Editing an antibody Fv against an Lrp family regulator

The target was a DNA-binding Lrp family transcriptional regulator from Phyllobacterium: MKPVFLQLQCAPGKTYEVAKTLFEREIVSELYSTSGEFDLLAKIYIPEDQDIGKFININVLDIAGIARSLTTLTFTAF

The starting antibody Fv was: VH: EVQLQQSGAELVRPGASVKLSCTASGFFSRIPRYHWVKQRPEQGLEWIGRIITFFGSERYAPKFQDKATITADTSSNTAYLQLSSLTSEDTAVYYCTRNFGVSGERVTYWGQGTTLTVSS VL: DIQMTQTTSSLSASLGDRVTISCRASQDAYYRLNWYQQKPDGTVKLLIYYNSYLQSGVPSRFSGSGSGTDYSLTISNLEQEDIATYFCQQYSPGYYTFGGGTKVEIK

The site combined a helical face bearing Tyr16, Ala19, Lys20, Phe23 and Glu24, a stretch from acidic Glu26 to Ser29, and a patch around Met1, Tyr45 and Pro47. Antibody residues are marked heavy or light, and unmarked residues are the target's. Numbering is sequential along each chain. All structures were computed, and every outcome was a prediction from a modeled interface, not a measurement.

1. The first candidate, heavy I52W, was predicted to impair binding. In CDR-H2, heavy Ile52 had rested against Phe23 and Glu24, whereas the tryptophan version could not be placed reliably. The indole may have been too bulky to fit against the helix.

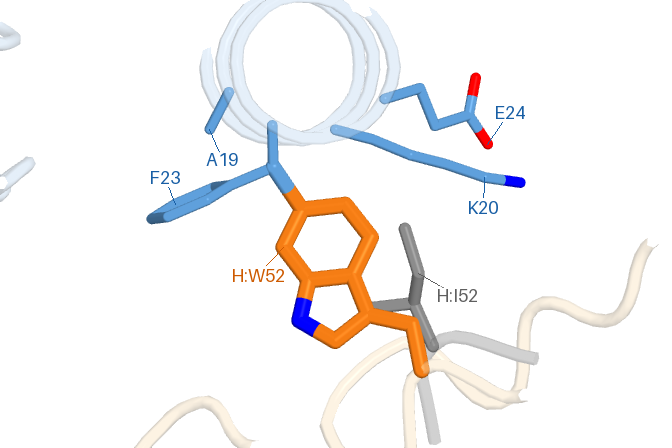
Heavy I52W beside Phe23 and Glu24, with the old side chain gray, the new one orange and target residues blue. Dashes in these pictures mark polar contacts in a single prediction; the text counts only contacts that most of the models share.

2. Heavy F55H was predicted to bind far worse than the starting design. The phenyl ring had nestled among Tyr16, Ala19, Lys20 and Phe23. Histidine gave no trustworthy structure, but a smaller, more polar ring plausibly suited this largely nonpolar surface poorly.

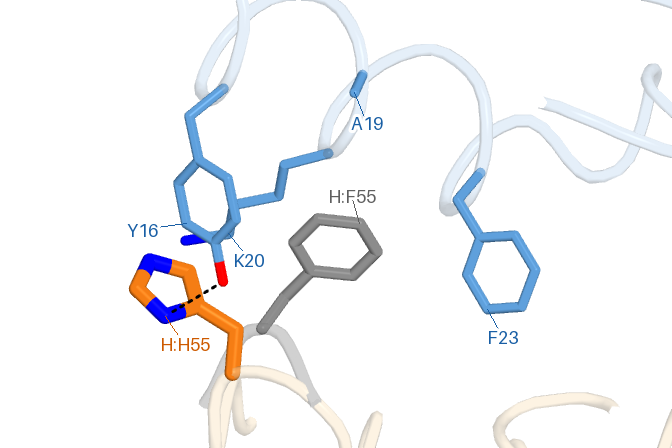
Heavy F55H with Tyr16, Ala19, Lys20 and Phe23.

3. Heavy V102I, in CDR-H3, was predicted to be harmless. The longer side chain traded contact with Glu26 for Ile27, and light Tyr50 reached Met1. With no net gain, the starting sequence remained the working design.

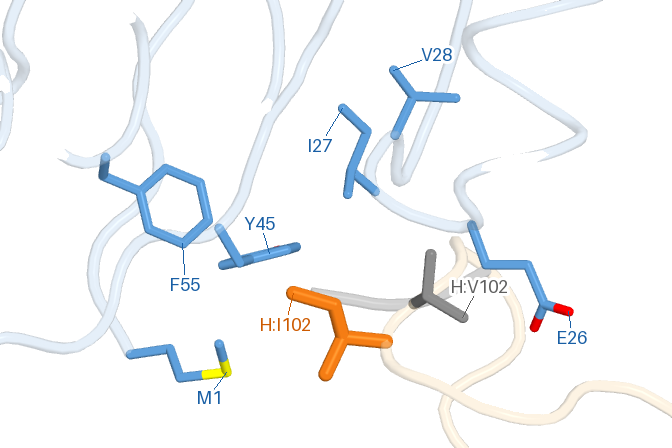
Heavy V102I near Glu26, Ile27 and Val28.

4. Light Y53M, in CDR-L2, was expected neither to help nor to hurt, and was set aside. Methionine preserved the packing against Met1 and Pro47 but lost the hydrogen bond to the Glu48 backbone, suggesting that this bond added little.

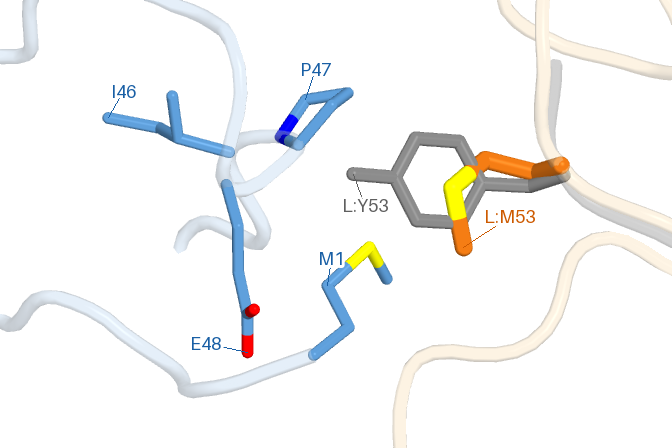
Light Y53M beside Met1, Pro47 and Glu48.

5. Light Y50N left predicted binding about the same and was not kept. The tyrosine had lain against Pro47 and the target's Phe55, while asparagine found no lasting partner. New contacts, heavy Ser57 with Glu24 and light Tyr31 with Asp49, may have compensated.

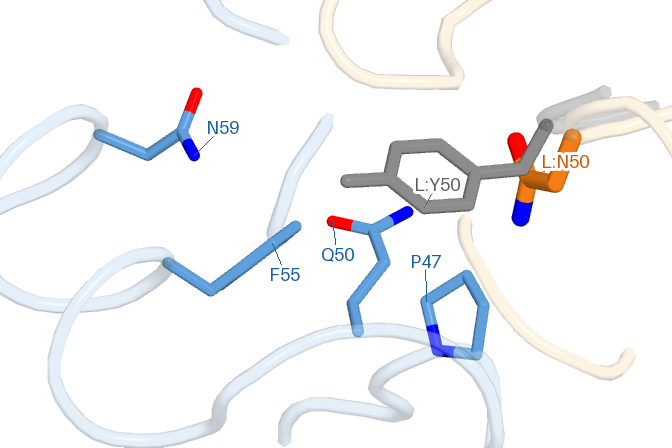
Light Y50N with the target's Pro47 and Phe55.

6. Light Y50H was also predicted to be harmless, and the working design stood. Histidine touched Met1 and Pro47 but not the target's Phe55. Elsewhere, heavy Ser57 settled against Glu24 and heavy Arg30 left Glu30. The position appeared tolerant of a smaller ring.

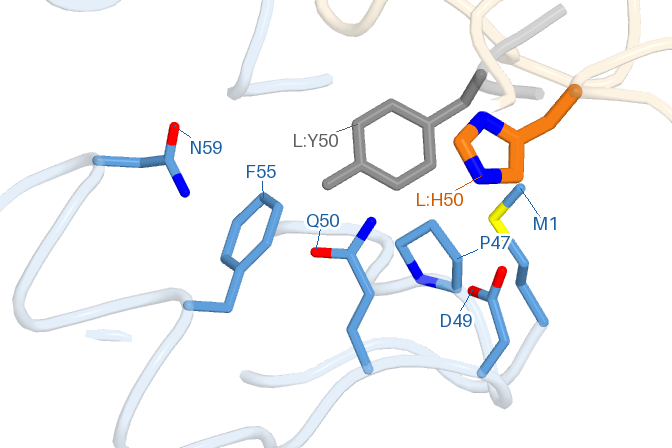
Light Y50H near the target's Met1, Pro47 and Phe55.

7. Heavy F55P was predicted to diminish binding and was discarded. The model gave no dependable arrangement for this candidate. Proline probably could not cover the helical surface from Tyr16 to Phe23 as phenylalanine had, and it may also have distorted the loop.

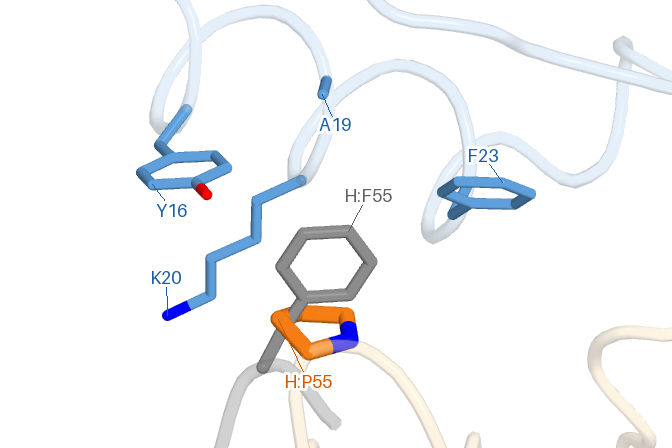
Heavy F55P beside Tyr16, Ala19, Lys20 and Phe23.

8. Heavy G101W was predicted to boost binding greatly, and this candidate became the working design. Glycine had only grazed Ser29; tryptophan lay against Met1 and Ser29 and hydrogen-bonded to the Glu26 backbone. Heavy His35 gained a hydrogen bond to Glu26, and light Tyr49 and light Tyr50 met Met1, although heavy Arg30 lost Glu30. The large side chain seemed to fill unused space beside CDR-H3.

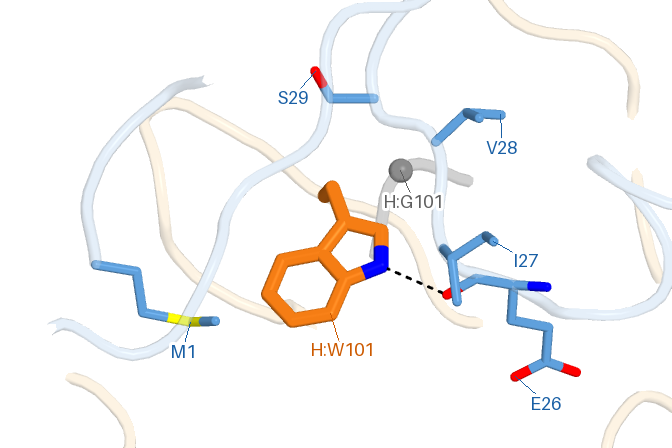
Heavy G101W with Met1, Glu26 and Ser29.

9. Heavy W101L was predicted to bind about as well as the new working design. Leucine contacted Ile27, Val28 and Ser29, and the hydrogen bonds from heavy Trp101 and heavy His35 to Glu26 disappeared. Hydrophobic filling may have sufficed, perhaps aided by new contacts such as a bond from the heavy Gly104 backbone to Ser29. Tryptophan stayed.

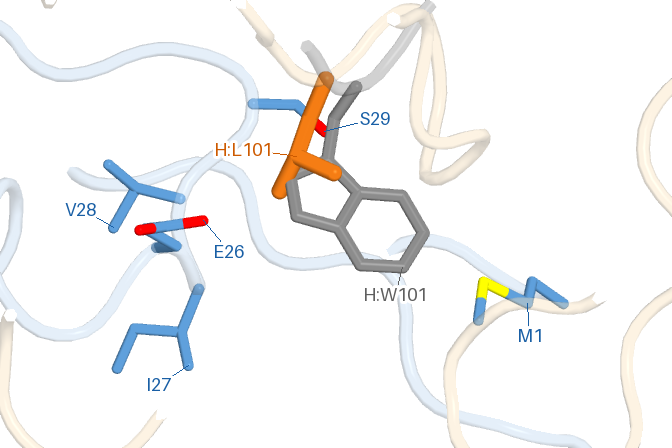
Heavy W101L near Ile27, Val28 and Ser29.

10. Light Y50W was expected to make little difference and was not adopted. The larger ring held on to Pro47 and the target's Phe55 but gave up Met1, so its extra bulk brought no new partner.

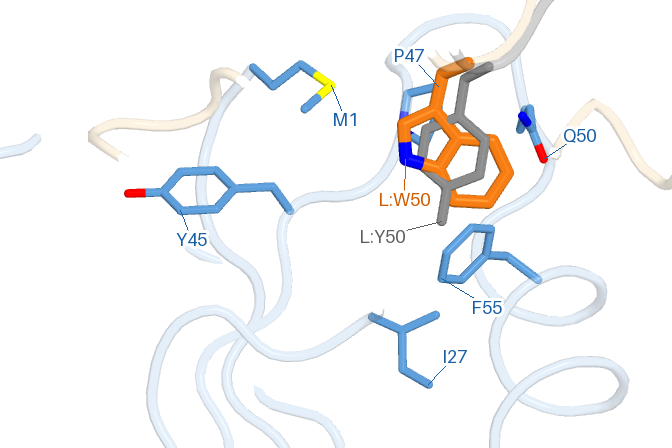
Light Y50W beside the target's Met1, Pro47 and Phe55.

11. Heavy G104P was predicted to be neither helpful nor harmful. Glycine's backbone hydrogen bond to Tyr45 gave way to packing by the proline ring. Heavy Trp101 and heavy Ser103 also engaged Tyr45, the serine with a hydrogen bond, which may have balanced the loss. Glycine was retained.

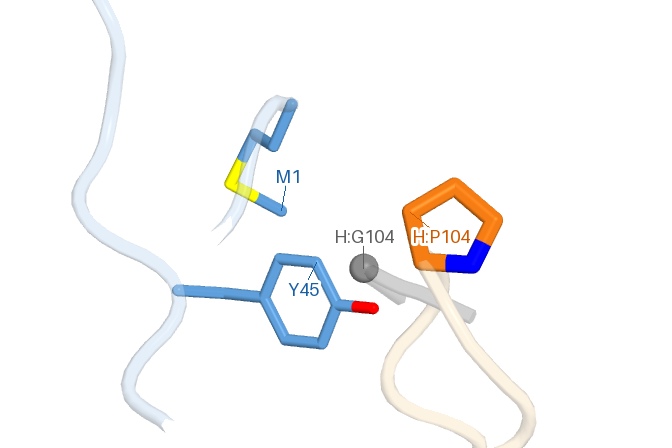
Heavy G104P with Met1 and Tyr45.

12. With light Y50F, predicted binding was essentially unchanged, so tyrosine remained. Phenylalanine touched the same target residues, Met1, Pro47 and Phe55, though light Tyr49 slipped off Met1. The hydroxyl looked dispensable in this design.

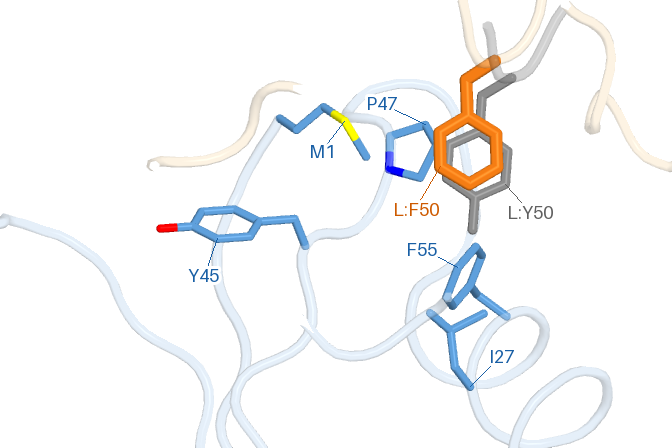
Light Y50F near the target's Met1, Pro47 and Phe55.

13. Heavy R33E, in CDR-H1, was expected to hurt and was rejected. Arginine had hydrogen-bonded to the Phe23 backbone and formed a salt bridge with Glu26. Glutamate lost these and put a negative charge beside Glu26, which also lost its bond to heavy His35. Repulsion and the missing bonds probably outweighed new contacts with Tyr45 and Gln50 elsewhere.

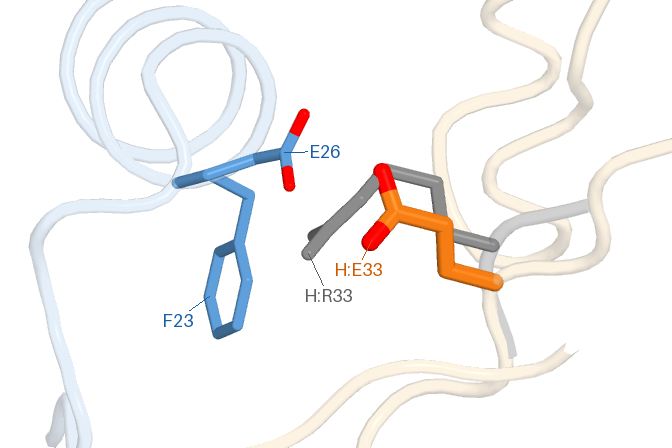
Heavy R33E beside Phe23 and Glu26.

14. Heavy R106Q was predicted to be harmless but was not carried forward. A salt bridge to Glu26 dwindled to a glancing contact and heavy His35 lost its bond there, while heavy Trp101 reached Tyr45. Glu26 could apparently spare this positive partner, perhaps because heavy Arg33 remained.

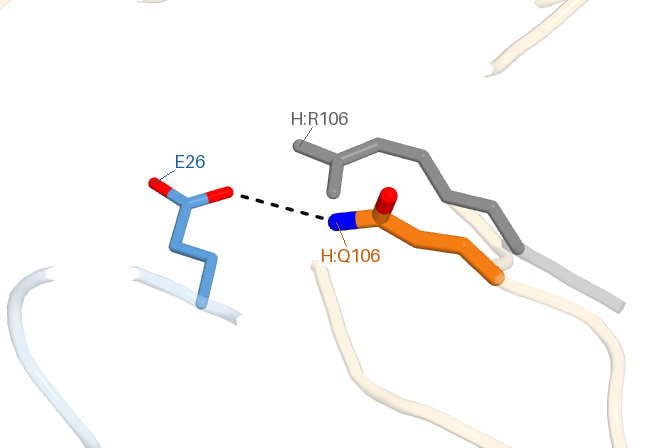
Heavy R106Q with Glu26.

15. Light P93K, in CDR-L3, was predicted to improve binding and joined the working design. Like proline, lysine leaned on Arg25, but it also formed a salt bridge with Asp62. Heavy Trp101 shifted from Met1 to Tyr45, light Tyr50 bonded to the Tyr45 backbone, and light Gly94 lost a backbone bond to Glu24. The new charge pair plausibly more than offset having lysine near positive Arg25.

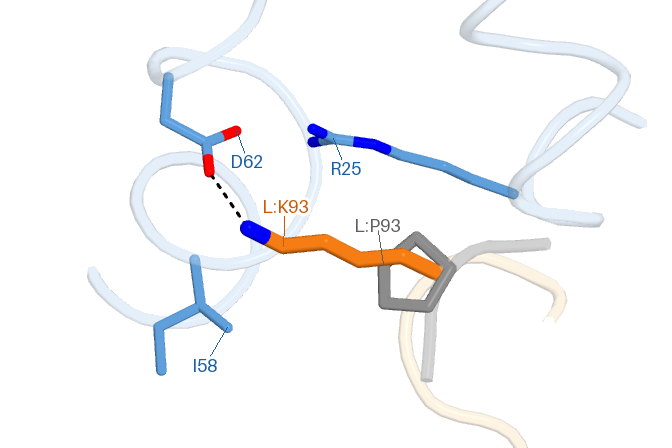
Light P93K near Arg25, Ile58 and Asp62.

16. Heavy S103G was predicted to bind no better or worse, and was left out. Serine had only brushed Tyr45, whereas glycine's backbone hydrogen-bonded to Ser29. Heavy Trp101 and heavy Gly104 both lost hold of Tyr45, in what seemed an even exchange.

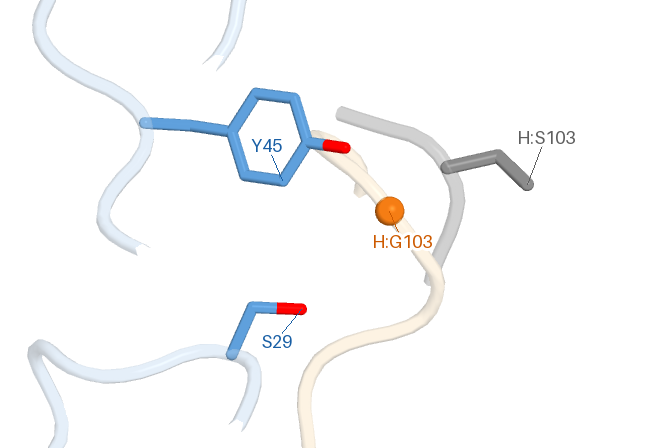
Heavy S103G beside Ser29 and Tyr45.

The best design overall carried heavy G101W and light P93K, and was predicted to bind far better than the start, with a confidently modeled interface: VH: EVQLQQSGAELVRPGASVKLSCTASGFFSRIPRYHWVKQRPEQGLEWIGRIITFFGSERYAPKFQDKATITADTSSNTAYLQLSSLTSEDTAVYYCTRNFWVSGERVTYWGQGTTLTVSS VL: DIQMTQTTSSLSASLGDRVTISCRASQDAYYRLNWYQQKPDGTVKLLIYYNSYLQSGVPSRFSGSGSGTDYSLTISNLEQEDIATYFCQQYSKGYYTFGGGTKVEIK

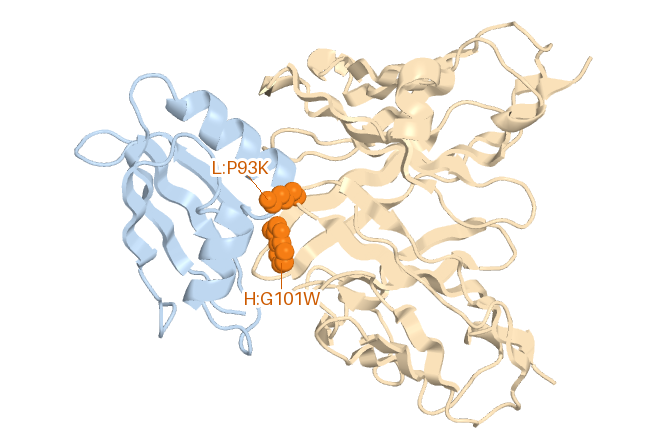
The final complex, with the target pale blue, the antibody pale orange and the side chains from heavy G101W and light P93K as orange spheres.

Against this target, the predictions favored well-fitted hydrophobic side chains on the helix around Phe23, supplied by heavy Ile52 and heavy Phe55. They favored a substantial nonpolar side chain at heavy 101, where tryptophan far surpassed glycine and leucine did about as well as tryptophan. They also favored complementary charge, with light Lys93 reaching Asp62 and heavy Arg33 beside Glu26. That glutamate was the polar hub of the final model, also engaging heavy His35, heavy Asn99, heavy Arg106 and light Tyr96.

Light 50 and 53, and heavy 102, 103, 104 and 106, accepted the replacements tried without a predicted gain. The changes to avoid, by these predictions, were tryptophan's bulk at heavy 52, a polar ring or proline at heavy 55, and a negative charge at heavy 33 facing Glu26.